Recognition of a bacterial response regulator by a nanobody

A surface that mixes acidic, polar and hydrophobic side chains poses a problem of balance: a binder must cover the nonpolar groups without stranding charges away from water. The target here, a bacterial response regulator transcription factor, presented such a surface across helices and loops. All structures and effects on binding were a model's predictions, plausible perhaps, but never measured.

Target sequence: MKKYKVMIIDDDPVIRELLVINLQAKGYETLAMASGHEALEMFSQTVPDLILLDVMMPDIDGWEVLKIVRDHFEPDEVKILMLTAKNTERDKLIGKSILKADEYVTKPFDLPELFRLIEDLLGEQ

Starting nanobody: DVQLQASGGGSVQAGGSLRLSCVASQNNVIFVIMGWYRQVPGSQRERVALIANQRTIYAGSVEGRFTISRDNAKNSIYLQMNNLKPEDSAVYYCRAFRRQTYWGQGTQVTVSS

A model of the two together, with the target as the first chain:
Amino acid sequence: MKKYKVMIIDDDPVIRELLVINLQAKGYETLAMASGHEALEMFSQTVPDLILLDVMMPDIDGWEVLKIVRDHFEPDEVKILMLTAKNTERDKLIGKSILKADEYVTKPFDLPELFRLIEDLLGEQ
Amino acid sequence: DVQLQASGGGSVQAGGSLRLSCVASQNNVIFVIMGWYRQVPGSQRERVALIANQRTIYAGSVEGRFTISRDNAKNSIYLQMNNLKPEDSAVYYCRAFRRQTYWGQGTQVTVSS
Repeated sequence: MKKYKVMIIDDDPVIRELLVINLQAKGYETLAMASGHEALEMFSQTVPDLILLDVMMPDIDGWEVLKIVRDHFEPDEVKILMLTAKNTERDKLIGKSILKADEYVTKPFDLPELFRLIEDLLGEQ
Repeated sequence: DVQLQASGGGSVQAGGSLRLSCVASQNNVIFVIMGWYRQVPGSQRERVALIANQRTIYAGSVEGRFTISRDNAKNSIYLQMNNLKPEDSAVYYCRAFRRQTYWGQGTQVTVSS
């Protein structure tokens, strides 16, 4: 069976640990990155099937990571789910329609809902 | 500063083959994402092939006919183009990424029917 690769990009170690534990329990291969540049450098070693991408990070923000990934990969090649703070109405529109993010989840997030979205994005049932 | 040198273009009849090469000026920069793009006058550049680690991705119009490969020791990538068609005629550009994007100058491919 194919084991999907999920990259987590979030500078909050609590969020990273929470997502890694739960994703691994669901059978996903996981890579957790604390910064945007670290995550982009990791593409030399693996290309993820899905990126869980935080917006607020110290080196480059999640919108810039999204732009770089979309400059090279289409949504059917790499899925991107943005993890955002609650002020998102305009950001969601821009992210989906202009920057081609696949989904958005507002922090704090509901783990069952997050995983249902992940399964839908990866085409699992 | 890093310079990309693309070569290998030329004229060929339909059904023929060409191999494009792209070599970086410095071996000490390990690129994360590399690829080939092409452009016909009046159109936007389109992605033809991409390589990142072991993953390769092709445009649908060239899949099965074109093969991208890389040689990390020479810091280079190649595009083997088989069964060429007139619609493959374009200027081919190599592209490389690590923290910023680098473009080669392009090499002309002309396929006559």

Numbering is sequential along each chain and follows no antibody scheme. Residues belong to the binder unless assigned to the target. Each variant was compared with the template, the best design up to that point.

1. The CDR3 mutation p.Arg99Gly made the binder far stickier in the prediction, and it became part of the template. The starting design had no reliable pose, whereas the variant docked with Gly99 grazing target Glu41. So faint a contact suggested that the benefit came from removing an obstructive side chain or freeing the loop's backbone.

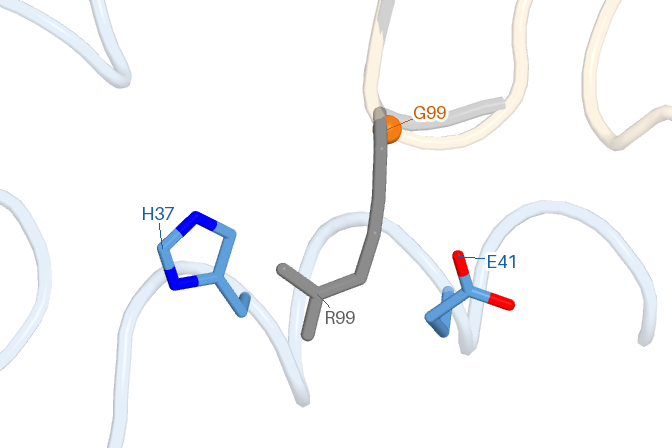
The p.Arg99Gly site with target His37 and Glu41, showing the old side chain in gray, the new in orange and the target's residues in blue. Only one of the repeated predictions is pictured each time, with dashes for its possible hydrogen bonds; the text follows the consensus of the predictions, so the two can differ.

2. If tested, p.Thr101Asp in CDR3 was expected to fall behind the template. Threonine had only brushed target Asp71 and His72. Aspartate hydrogen-bonded to the histidine but brought two negative charges together, a possible cost. Packing also shifted: Val32 left target Glu41 and Phe43 for target Gln45, and Ile33 exchanged target His72 for target Val47.

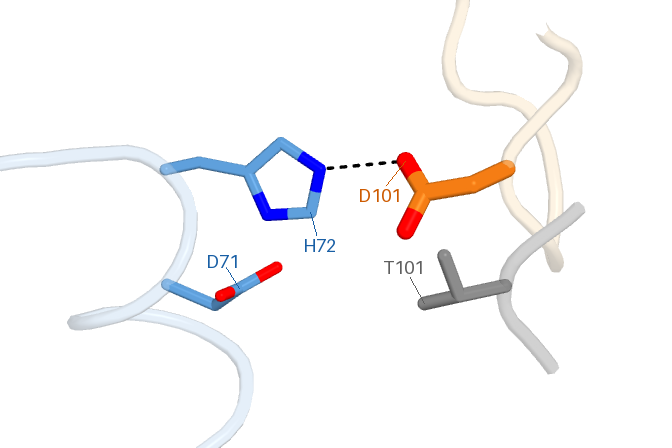
The p.Thr101Asp site with target Asp71 and His72.

3. According to the model, p.Asn53Thr with p.Phe97Tyr likely diminished binding greatly. In CDR2, Thr53 kept asparagine's hydrogen bond to the target Gln45 backbone, while trading contact with target Ser44 for target Thr46. In CDR3, the more polar Tyr97 ring retained target Ile68 and His72 but lost target Leu40. Either mutation could have been responsible.

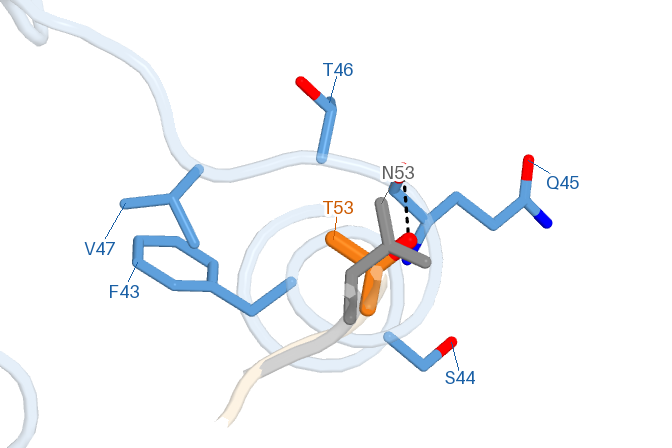
The p.Asn53Thr site with target Phe43 through Val47.

4. The model estimated that p.Phe97Gly sharply weakened binding. The phenyl ring had rested against target Leu40, Ile68 and His72, and without it no dependable pose emerged. Covering this largely nonpolar patch appeared to anchor the binder.

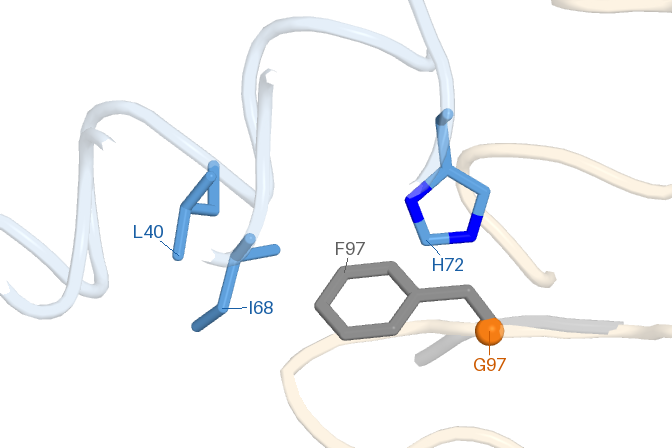
The p.Phe97Gly variant laid onto the template's pose, with target Leu40, Ile68 and His72.

5. With p.Ile33Gln and p.Phe97Tyr, the binder's predicted engagement was severely impaired. Ile33 in CDR1 had lain against target His72 and Phe73, and Phe97 had shared that histidine. Both replacements added polarity to this packing, perhaps explaining why no convincing complex formed.

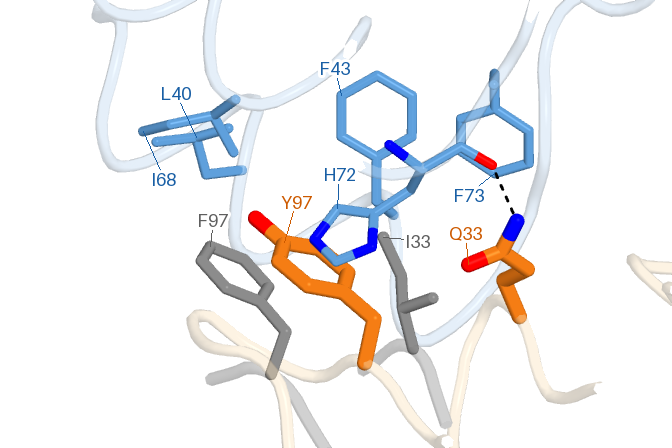
The p.Ile33Gln and p.Phe97Tyr sites with target Leu40, Phe43, Ile68, His72 and Phe73.

6. Together, p.Val32Lys and p.Asn53Gln rendered the modelled binder far less sticky. Val32 in CDR1 had fitted against target Glu41, Phe43 and Ser44, whereas lysine merely skimmed target Ser44 and Gln45. Gln53 kept the bond to the target Gln45 backbone and added one to target Thr46. However, Ile33 and Leu50 both lost target His72, and the new contacts apparently did not repay the lost packing.

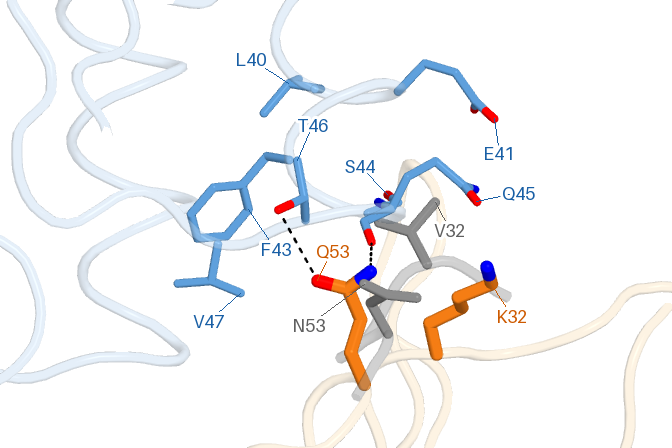
The p.Val32Lys and p.Asn53Gln sites with target Leu40, Glu41 and Phe43 through Val47.

7. A variant carrying p.Leu50Pro and p.Asn53Gly was expected to trail the template. Leu50 in CDR2 had covered target His72 and Phe73, but proline scarcely reached the histidine. Gly53 bonded to the backbone of target Phe43 instead of target Gln45, and Arg55 gained a bond to the target Pro48 backbone. The loss of leucine's packing may have outweighed these bonds.

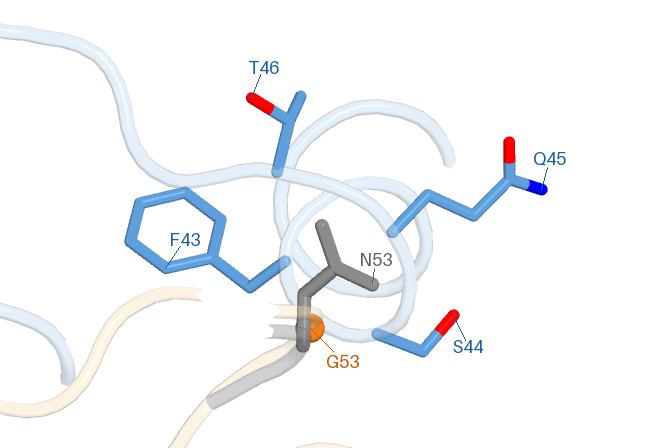
The p.Asn53Gly site with target Phe43 through Thr46.

8. By the model's account, p.Leu50Thr likely reduced binding drastically, and no trustworthy pose remained. Threonine, shorter and more polar, probably could not replace leucine against the rings of target His72 and Phe73.

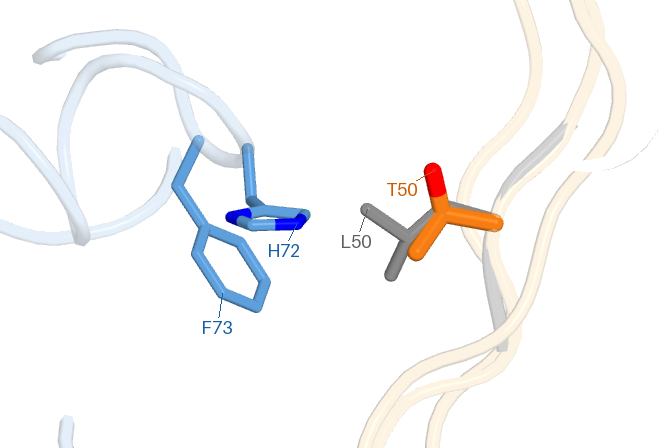
The p.Leu50Thr variant laid onto the template's pose, with target His72 and Phe73.

9. The model estimated that p.Leu50Glu greatly diminished binding. Leucine's contacts with target His72 and Phe73 gave way to an undefined pose. Burying a carboxylate there would have meant stripping away its water, so this position seemed to need a nonpolar side chain.

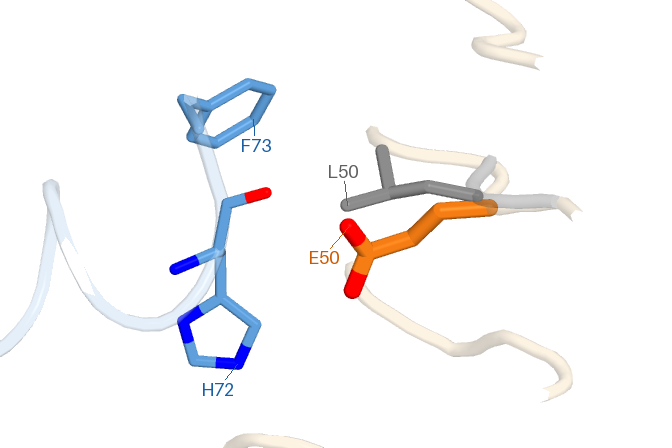
The p.Leu50Glu variant laid onto the template's pose, with target His72 and Phe73.

10. When the binder took on p.Ile33Leu and p.Phe97Lys, its computed engagement fell steeply, and it could not be placed reliably. Lysine put a charge where a ring had met target Leu40, Ile68 and His72, while leucine altered the branching beside target His72 and Phe73. Losing the ring had already appeared costly in variant 4, but the two effects were not separated here.

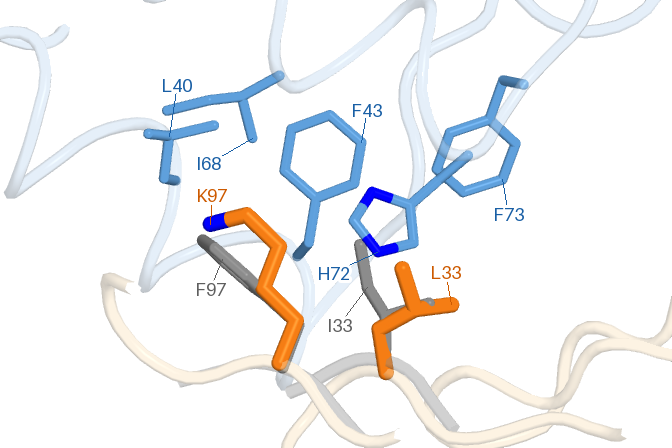
The p.Ile33Leu and p.Phe97Lys variant laid onto the template's pose, with target Leu40, Phe43, Ile68, His72 and Phe73.

11. Combining p.Met34Val with p.Thr101Asp made the binder stickier in the prediction, and both entered the template. Asp101 again bonded to target His72 near the like charge of target Asp71, and Arg55 gained packing against target Glu77. Comparison with variant 2 pointed to Val34 as the difference. Neither methionine nor valine at this CDR1 position steadily touched the target, so the effect was presumably indirect.

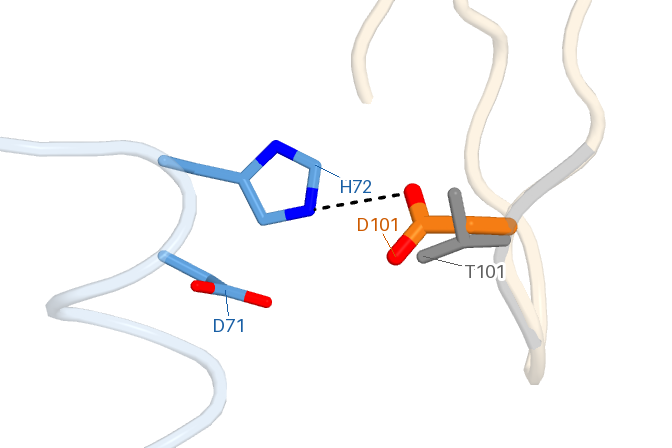
The p.Thr101Asp site with target Asp71 and His72.

12. If tested, p.Asn53Ala with p.Ile57Ala was expected to come out ahead of the template, and both CDR2 mutations were carried forward. Ala53 still lay against target Gln45 and Thr46, but asparagine's bond to the target Gln45 backbone was replaced by a backbone-to-backbone bond with target Phe43. Ile57 had contacted target Phe73 and Glu77, whereas alanine only grazed the glutamate. Smaller side chains may have let the loop seat more comfortably, though neither could be credited alone.

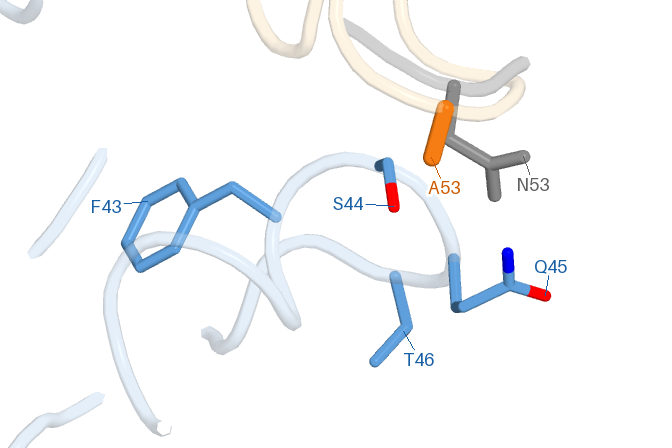
The p.Asn53Ala site with target Phe43 through Thr46.

13. The model indicated that p.Arg95Thr with p.Arg98His likely weakened binding severely. These CDR3 arginines had formed salt bridges with target Asp71 and Glu41, respectively. Neither replacement held a steady contact, and Phe97 lost target His72. Pairing with the target's acids thus appeared to help hold the loop in place.

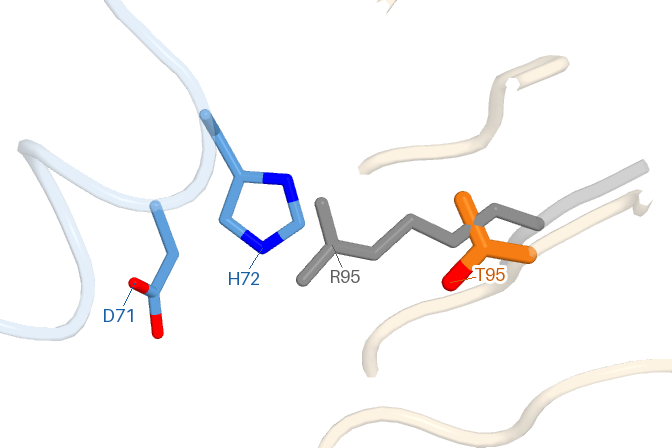
The p.Arg95Thr site with target Asp71 and His72.

14. The mutation p.Ile33Thr was estimated to diminish binding greatly. Like isoleucine, threonine contacted target His72 and Phe73, and it even hydrogen-bonded to the histidine. Yet Val32 lost target Glu41 and Ser44, and Ala53 lost its backbone bond to target Phe43. A local polar gain seemed to have disturbed the wider fit.

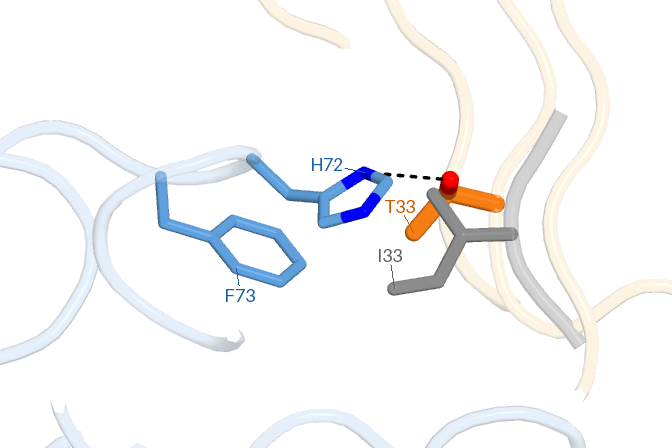
The p.Ile33Thr site with target His72 and Phe73.

15. With p.Phe97Tyr and p.Gln100Arg, predicted engagement was roughly preserved, and the template stayed unchanged. Tyrosine met target Ile68 and His72 as phenylalanine had, while position 100 made no lasting contact before or after. Arg55 and Arg98 lost some packing. Tyrosine's tolerance here hinted that its partner mutations had mattered in variants 3 and 5, although the template had since changed.

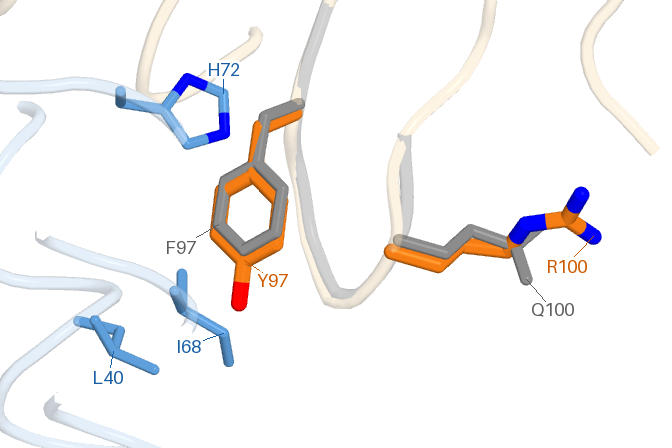
The p.Phe97Tyr and p.Gln100Arg sites with target Leu40, Ile68 and His72.

16. In the model, p.Val32Leu left the binder far less sticky. Leucine retained valine's contacts with target Glu41 and Ser44 but lost target Phe43, and Arg98 no longer packed against target Glu41. Since both side chains were nonpolar, size and branching were the likely cause.

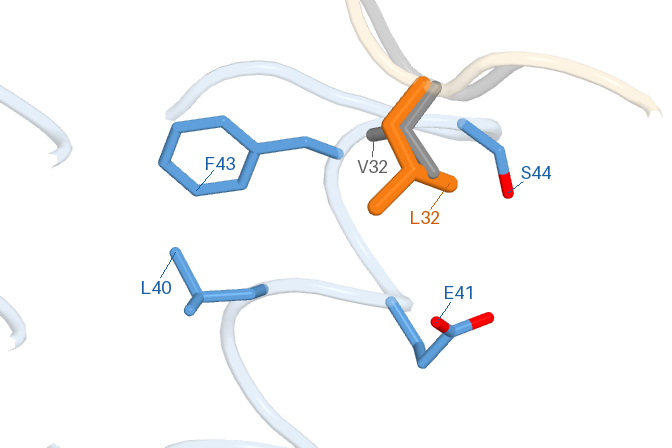
The p.Val32Leu site with target Leu40, Glu41, Phe43 and Ser44.

17. A variant with p.Arg95Tyr and p.Asp101Glu was expected to come out behind the template. Tyr95 packed against and hydrogen-bonded to target His72, but forfeited arginine's salt bridge and backbone bond with target Asp71. Glu101 remained near that acid and lost aspartate's bond to the histidine. Ile33, Leu50 and Ala52 also left target Phe73, although Ala57 reached it. Uncompensated negative charge and looser packing may both have contributed.

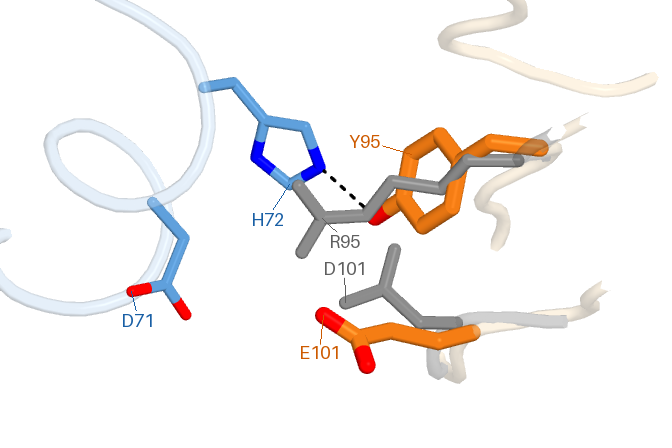
The p.Arg95Tyr and p.Asp101Glu sites with target Asp71 and His72.

The best design was variant 12, carrying p.Met34Val, p.Asn53Ala, p.Ile57Ala, p.Arg99Gly and p.Thr101Asp. It had a confidently modelled interface and was predicted to bind far better than the starting nanobody.

Final sequence: DVQLQASGGGSVQAGGSLRLSCVASQNNVIFVIVGWYRQVPGSQRERVALIAAQRTAYAGSVEGRFTISRDNAKNSIYLQMNNLKPEDSAVYYCRAFRGQDYWGQGTQVTVSS

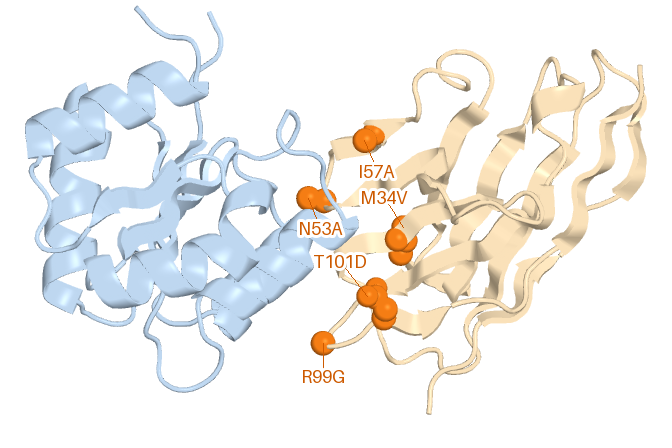
The final complex, with the target in pale blue, the binder in pale orange and the side chains that differ from the start as orange spheres.

The predictions favored a closely fitted nonpolar center: Ile33 and Leu50 against target His72 and Phe73, an aromatic ring at position 97 against target Ile68 and His72, and compact Val32 against target Glu41, Phe43 and Ser44. Around it, arginines answered the target's acids, with framework Arg47 and CDR2 Arg55 at target Glu77, Arg95 at target Asp71, and Arg98 at target Glu41.

The predictions also favored glycine at position 99, alanines at 53 and 57 as a pair, and Asp101 only when accompanied by Val34. They argued against polar replacements at 33 or 50, longer side chains at 32, loss of the ring at 97, and removal of the CDR3 salt bridges. An added hydrogen bond generally did not appear to make up for disturbed packing.